Reading an Antibody Interface on a DUF4397 Protein

An aspartate sits in a loop at the end of a strand, with other acidic residues close by. It belongs to our target, a bacterial DUF4397 domain-containing protein, and the binder facing it is an antibody Fv.

Target sequence: MTITQIKVTKADNELFLIASTARGSSELLHYKSGGNKPVDVTIYPSVILAPGTYSLTMVGVNWGGPSAYEVIVTEDDTDTPYSGGSSSGSVGVDWTQTISINI

Starting design: VH: QVQLVQSGAEVKKPGASVKVSCKASGYTSTNEWIHWVRQAPGQGLEWMGTINLNSGKTNYAQKFQGRVSMTRDTSTSTVYMELSSLRYEDTAVYYCARRLPILFGGRIIGESSALGYWGQGTLVTVSS VL: QSVLTQPASVSGSPGQSITISCTGTSSNDGGIYLVSWYQQHPGKAPKLMIYEVSKRASGVSSRFSGSKSGNTASLTISGLQAEDEADYYCFSFTRNGKRVFGGGTKLTVL

Structure prediction before any mutation:
Amino acid sequence: MTITQIKVTKADNELFLIASTARGSSELLHYKSGGNKPVDVTIYPSVILAPGTYSLTMVGVNWGGPSAYEVIVTEDDTDTPYSGGSSSGSVGVDWTQTISINI
Amino acid sequence: QVQLVQSGAEVKKPGASVKVSCKASGYTSTNEWIHWVRQAPGQGLEWMGTINLNSGKTNYAQKFQGRVSMTRDTSTSTVYMELSSLRYEDTAVYYCARRLPILFGGRIIGESSALGYWGQGTLVTVSS
Amino acid sequence: QSVLTQPASVSGSPGQSITISCTGTSSNDGGIYLVSWYQQHPGKAPKLMIYEVSKRASGVSSRFSGSKSGNTASLTISGLQAEDEADYYCFSFTRNGKRVFGGGTKLTVL
């Protein structure tokens, strides 16, 4: 029933998390990292968003070379990892993922 | 304070069923998941499944699918785990556990994947 | 075979530091996420020590710390004391959402 947290564990290099409804979008996170540094960012959406159903969009942005993204969404009792990236790549967006979430 | 209190030890014969209860108290959440974990003598911990105390929704480990049934009674804040077609290897201590709540300003805003509170355990012995 | 591999035993002397590893496999179901660690003394229920890789549970000594690198999580106990002698379990979910305990590690102090 309820998303309780969104945890980012990889963001090589850049990650956007955007929550959207028919009325518009809210930026939940914009995070940048240079690579091999550990990433430990947690968002508790109920602190930020009113109850409701949202489209959560994850956008990974590469600065060139290898990329890696990892987002763990906890909904009710279920922890679901979403990951992406490549061993080499161009500058720009190289990962997108959209899921439906409830707050 | 959160407490999980389980029913007493059981002795059962092979082929029978056992039903273990777990009473939750100290909760104010409207969305509570209670997990069941067992431990055979001298062995490690084994996750069996979970039930939502409020909705009755369940999720079972594949190993126990077909033999485990979890139910709840919201009026007493109690969940039950029933294991059927008992075998000798089902002899174990059965624990209920609850995810660790995450608080902000005294309000529960989320829960960790970690099992923060545990019942005292219920020994189930299967012998002829 | 367990998805999460722990050494069967580790030992150390009082005052030393020890590390217990918890390694997932590289298969589709072998990743590890948000690892937690449990201490279990004989005859007792497990006690949560570390959650979300590195966060100490309330009341847990700062001698306990957790970390993760790649598919391996580690629990480190510094300033080892006799009461640290216990079984230790890691717990995680895998890439396909399965919940799993590691096989457990018996820590012997001296």

Every structure and outcome here is computed, and no affinity has been measured. Numbering is sequential along each chain. Binder residues are marked heavy or light; all others belong to the target.

The loop holds Asp76 and Asp77, while the nearby strands present Gln5, Lys7, Glu70, Ile72, Asp79 and Pro81. Each mutant is compared with the template, the best design so far, initially the starting one.

1. Problem: Light Phe93 rests against Ile72 and Asp79, while light Thr94 makes no steady contact. What does light F93Y/T94K do? Solution: It is expected to hurt badly, and the template stays. No reliable pose emerges. A hydroxyl may fit poorly beside Ile72, but the added lysine could equally be responsible.

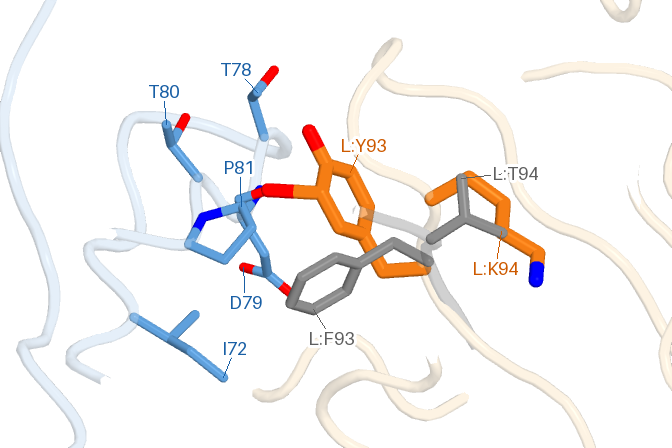
Light F93Y/T94K near Ile72, Asp79 and Pro81, with old side chains gray, new ones orange and target residues blue. Throughout, dashed lines are the polar contacts of just the one model drawn; only those that persist from model to model count as bonds in the text.

2. Problem: Heavy Asn31 hydrogen-bonds to Asp76, and light Leu34 packs against Lys7 and Ile72. How does heavy N31Q with light L34Y fare? Solution: The pair is predicted to bind more weakly and is dropped. Its placement is uncertain; either larger side chain might overshoot a close contact.

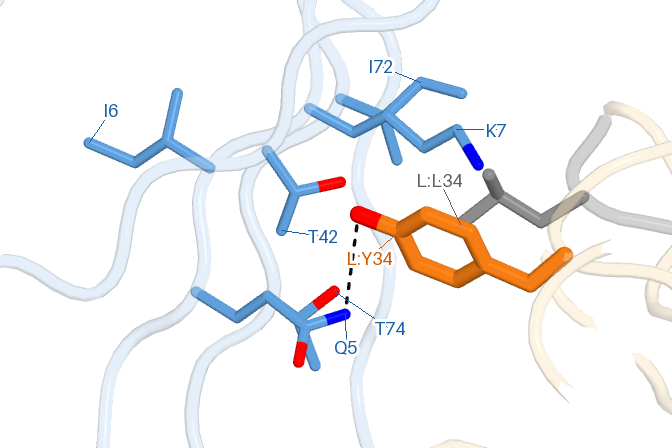
Light L34Y near Lys7 and Ile72.

3. Problem: Heavy Trp33 lies against Asp76 and Asp77, and heavy Ser55 has no steady partner. What follows from heavy W33Y/S55R? Solution: The modelled interaction gets stronger, making this the template. Tyr33 keeps the packing and Arg55 forms a salt bridge with Asp76. Heavy Thr50 also gains a hydrogen bond to Asp77, and heavy Asn31 meets Ile3. Charge pairing plausibly contributes, though neither swap is tested alone.

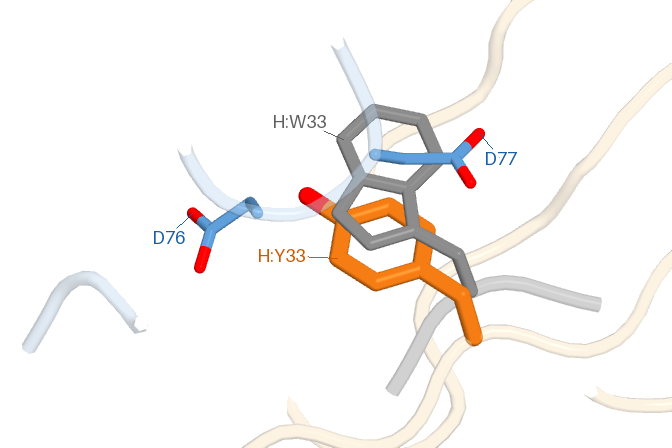
Heavy W33Y beside Asp76 and Asp77.

4. Problem: Light Arg95 only grazes Pro81. What happens with light R95S? Solution: Predicted binding is about unchanged, so the template stands. Serine grazes Pro81 too, while heavy Asn31 loses its packing on Ile3. The arginine's charge seems to add little here.

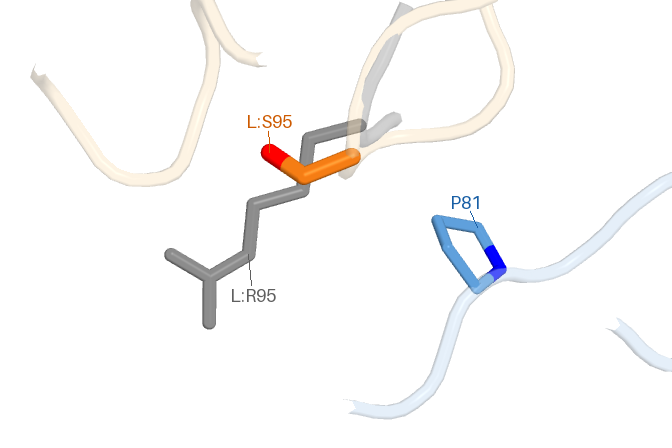
Light R95S beside Pro81.

5. Problem: Heavy His35 brushes Asp77. Heavy Arg99 bridges to Asp77 and Asp79 and hydrogen-bonds to the Asp76 backbone. What about heavy H35Y/R99Y? Solution: This is computed to be strongly unfavorable and is discarded. No dependable complex is found. Tyrosine cannot replace the salt bridges, and the added rings may crowd the loop.

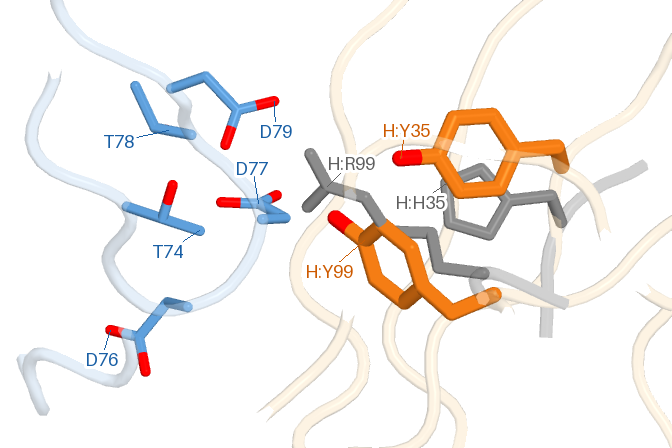
Heavy H35Y/R99Y near Asp76, Asp77 and Asp79.

6. Problem: Heavy Tyr33 packs on Asp76 and Asp77, heavy Ile109 on Tyr44 and Val47, and heavy Gly110 skims Ile3, Gln5 and Tyr44. Where does heavy Y33Q/I109L/G110T lead? Solution: The modelled interaction gets weaker, leaving the template in place. The pose is unresolved. Losing the ring or reshaping the CDR-H3 loop could each explain it.

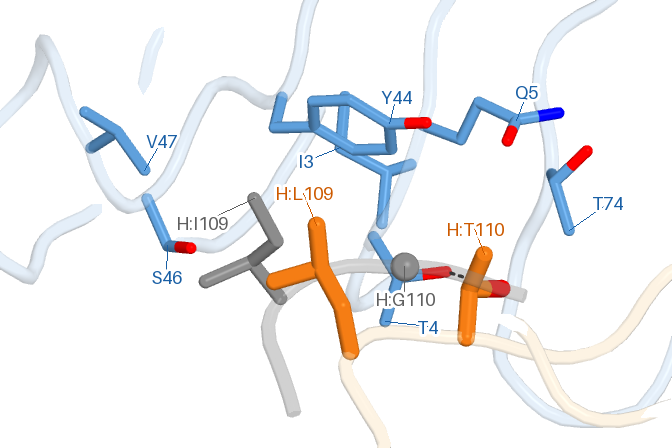
Heavy I109L/G110T near Gln5, Tyr44 and Val47.

7. Problem: Light Arg99 engages Asp77 through a salt bridge and a hydrogen bond to its backbone. What does light R99K change? Solution: The mutant is predicted to bind more tightly and becomes the template. Lysine makes the same contacts, so they do not explain the gain. Its smaller charged tip may simply fit better.

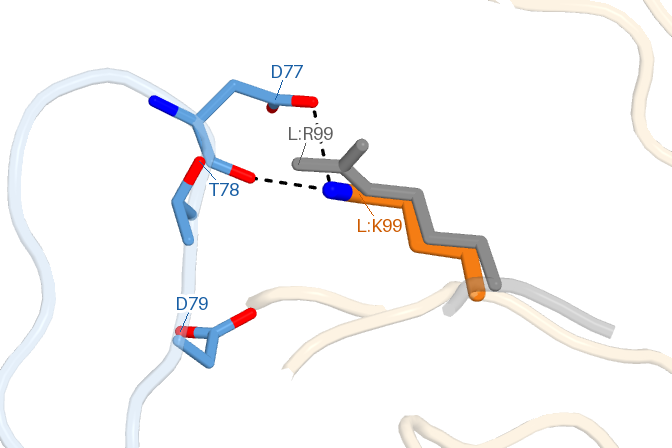
Light R99K near Asp77 and Asp79.

8. Problem: Heavy Lys57 makes glancing contact with Asp76. How does heavy K57R compare? Solution: It is computed to be roughly neutral and is not kept. Arginine comes no more firmly into contact. Asp77 loses its bonds to heavy His35 and its salt bridges to heavy Arg99 and light Lys99, changes that the outcome does not reflect.

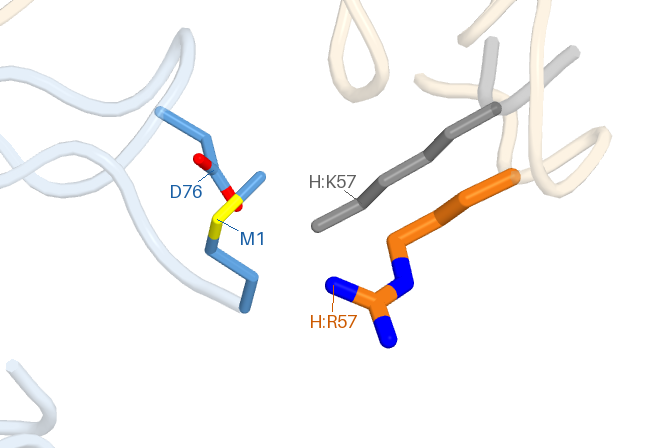
Heavy K57R near Met1 and Asp76.

9. Problem: Light Tyr33 spreads over Glu70, Ile72 and Pro81. What is the effect of light Y33N? Solution: Much weaker binding is predicted, and tyrosine stays. Asparagine reaches only Ile72. New bonds from heavy Ile109 to Ser46 and light Lys99 to Asp79 do not compensate, suggesting that this patch needs a broad ring.

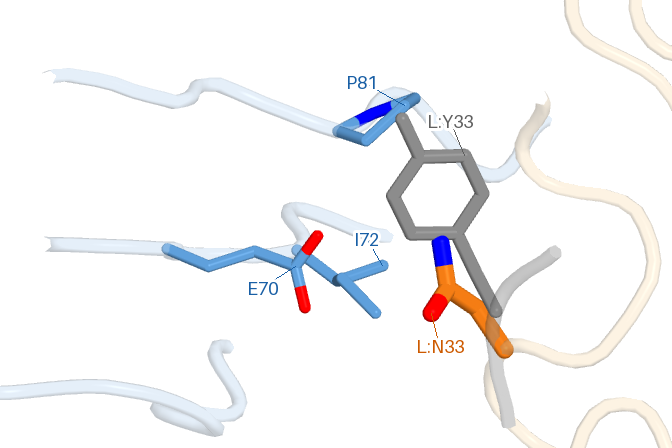
Light Y33N facing Glu70, Ile72 and Pro81.

10. Problem: Heavy Thr50 packs on and hydrogen-bonds to Asp77, while heavy Gly110 just reaches Tyr44. What comes of heavy T50A/G110S? Solution: The pair is expected to help and is carried forward. Ser110 hydrogen-bonds to Lys7 and Thr42, whereas Ala50 only brushes Asp77. Heavy Ile109 leaves Tyr44, light Tyr33 leaves Ile72, and light Lys55 is no longer near the like-charged Lys7. The serine's bonds may outweigh the losses, although the swaps are not separated.

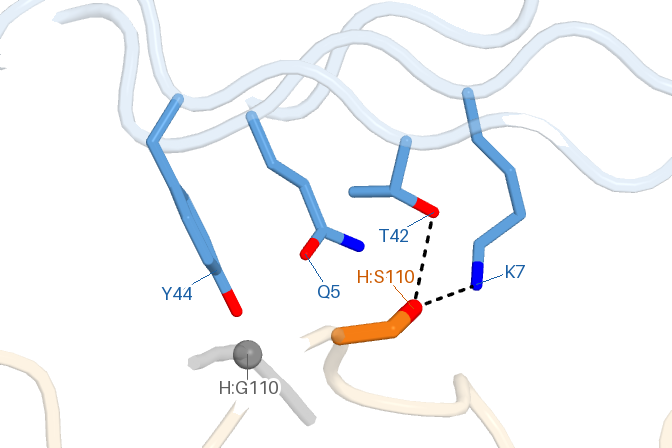
Heavy G110S near Lys7, Thr42 and Tyr44, with the old binder laid onto the new pose.

11. Problem: Heavy Ser113 sits at the fringe of Asp79. What does heavy S113R bring? Solution: The modelled interaction gets far weaker, so the template holds. Arg113 does form a salt bridge with Asp79 and hydrogen bonds to Gln5 and Thr74. However, heavy Arg99 loses Asp79, and heavy Ser110 loses its bond to Lys7 and its packing on Thr42. The newcomer apparently competes with established contacts.

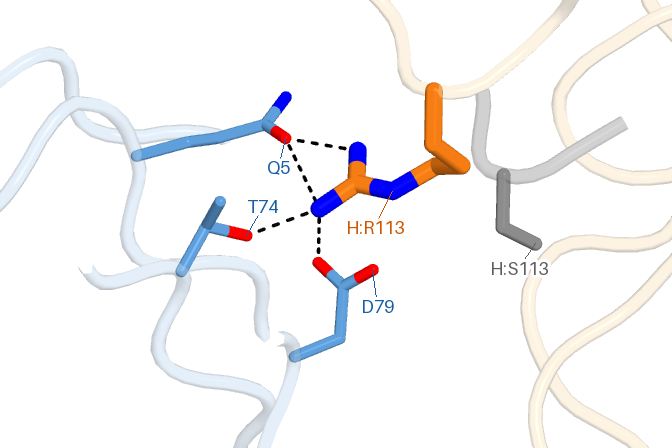
Heavy S113R among Gln5, Thr74 and Asp79.

12. Problem: Heavy Tyr33 covers Asp76 and Asp77, and light Tyr33 covers Glu70 and Pro81. How does heavy Y33H with light Y33K perform? Solution: It is expected to hurt severely and is set aside. The binder cannot be placed with confidence. Lysine could in principle pair with Glu70, but it lacks a flat face for Pro81; the smaller histidine may also cost packing.

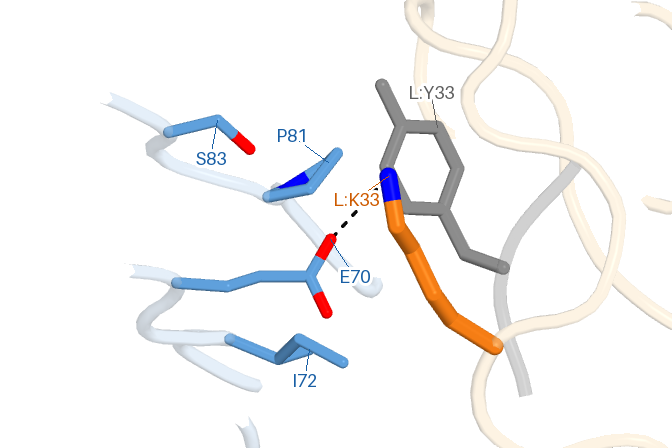
Light Y33K near Glu70, Ile72 and Pro81.

13. Problem: Heavy Arg99 pairs with Asp77 and Asp79, and light Leu34 leans on Lys7 and Ile72. What results from heavy R99H with light L34I? Solution: The combination is computed to be highly unfavorable, and the template remains. No trustworthy pose appears. Histidine, short and mostly uncharged, probably cannot span the acids, though isoleucine's different branching may matter too.

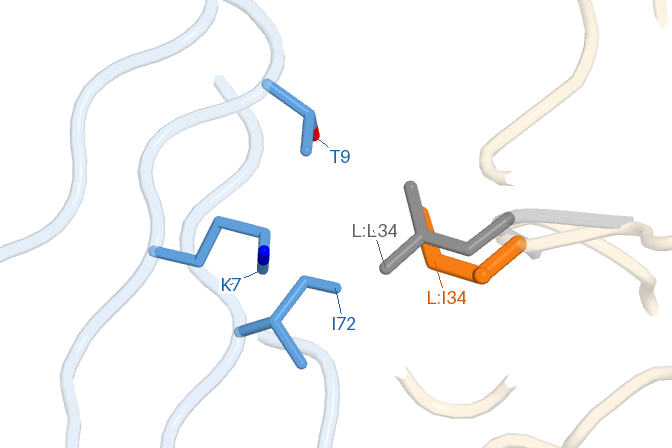
Light L34I near Lys7 and Ile72, with the mutant laid onto the earlier design's pose.

14. Problem: Heavy Thr30 and light Lys98 have no steady target contact, and light Arg95 grazes Pro81. What about heavy T30P with light R95S/K98I? Solution: Tighter binding is predicted, and all three swaps enter the template. Ser95 skims Thr80 and Pro81 while the others still lack steady partners, so contacts offer no explanation. Since R95S alone was neutral earlier, the other swaps may act through loop shape.

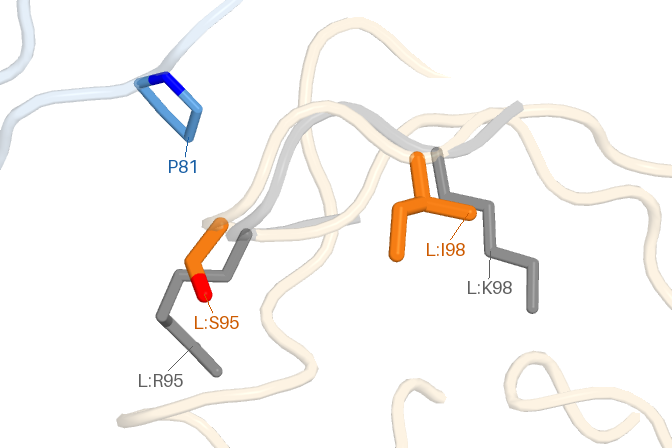
Light R95S/K98I near Pro81.

15. Problem: Heavy Ala50 brushes Asp77, and heavy Arg99 bridges to Asp77 and Asp79. What does heavy A50P/R99K do? Solution: Predicted binding weakens, and the template is retained. Pro50 still brushes Asp77, but Lys99 misses Asp79. Heavy Ser110 loses Lys7 and Thr42, while heavy Tyr33 gains a hydrogen bond to Asp76 and some packing returns elsewhere. Arginine's broad tip may be needed to span the acids, though proline could share the blame.

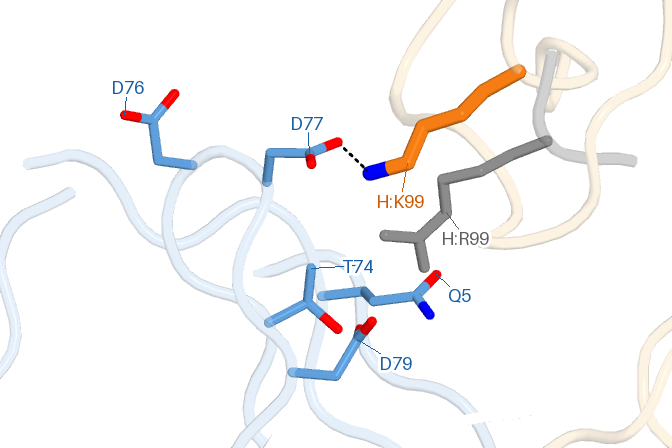
Heavy R99K near Asp77 and Asp79.

16. Problem: Heavy Pro101 makes no steady contact, and light Tyr33 lies on Glu70 and Pro81. How does heavy P101L with light Y33F fare? Solution: This is computed to be favorable and becomes the template. Phe33 keeps Pro81, Leu101 has no steady partner, and the backbone of heavy Glu111 gains a hydrogen bond to Lys7. The hydroxyl seems dispensable, and removing proline may let CDR-H3 settle differently.

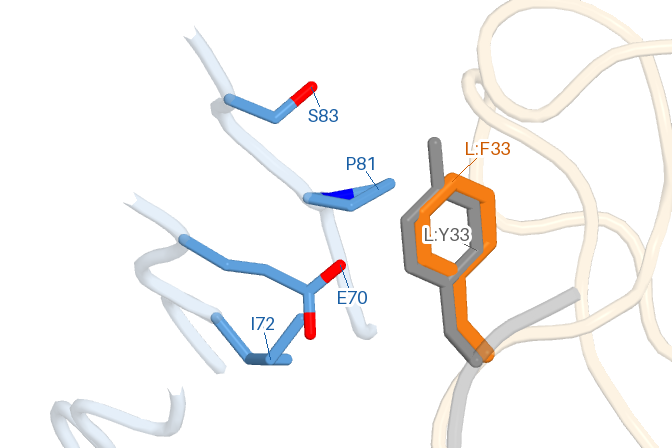
Light Y33F near Glu70, Ile72 and Pro81.

This last template is the best overall, with a confidently modelled interface and much tighter predicted binding than the start. It carries heavy T30P/W33Y/T50A/S55R/P101L/G110S and light Y33F/R95S/K98I/R99K.

Final design: VH: QVQLVQSGAEVKKPGASVKVSCKASGYTSPNEYIHWVRQAPGQGLEWMGAINLNRGKTNYAQKFQGRVSMTRDTSTSTVYMELSSLRYEDTAVYYCARRLLILFGGRIISESSALGYWGQGTLVTVSS VL: QSVLTQPASVSGSPGQSITISCTGTSSNDGGIFLVSWYQQHPGKAPKLMIYEVSKRASGVSSRFSGSKSGNTASLTISGLQAEDEADYYCFSFTSNGIKVFGGGTKLTVL

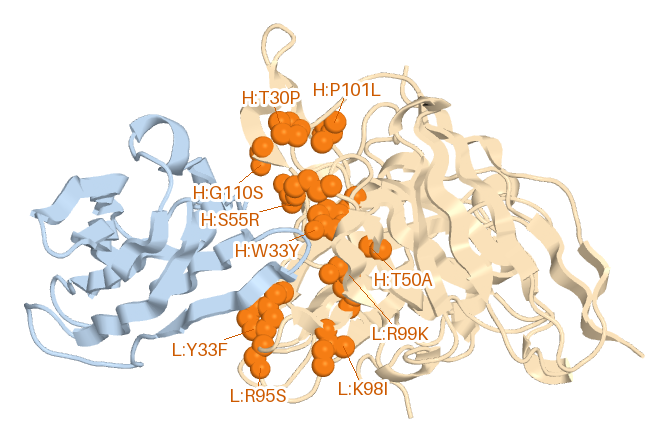
The final complex, with the target pale blue, the binder pale orange and side chains that differ from the start as orange spheres.

What does this target want? The predictions favor well-placed positive charge around its acidic loop: arginine at heavy 99 for Asp77 and Asp79, lysine at light 99 for Asp77, and heavy Arg55 and Lys57 for Asp76. Heavy Tyr33 packs against the loop, while heavy His35 and Asn59 hydrogen-bond to Asp77.

Along the strands, they favor an aromatic ring at light 33 over Pro81, with light Leu34 and Phe93 against Ile72. A small hydroxyl at heavy 110 serves Lys7 and Thr42, the heavy Glu111 backbone bonds to Gln5, Lys7 and Tyr44, and light Glu52 pairs with Lys7.

The predictions argue against giving up the ring at light 33 or adding an arginine at heavy 113 that competes for Asp79. Replacing heavy Arg99 also looks risky, although it was only tried alongside other swaps. A new salt bridge can cost more than it brings when it displaces contacts already in place.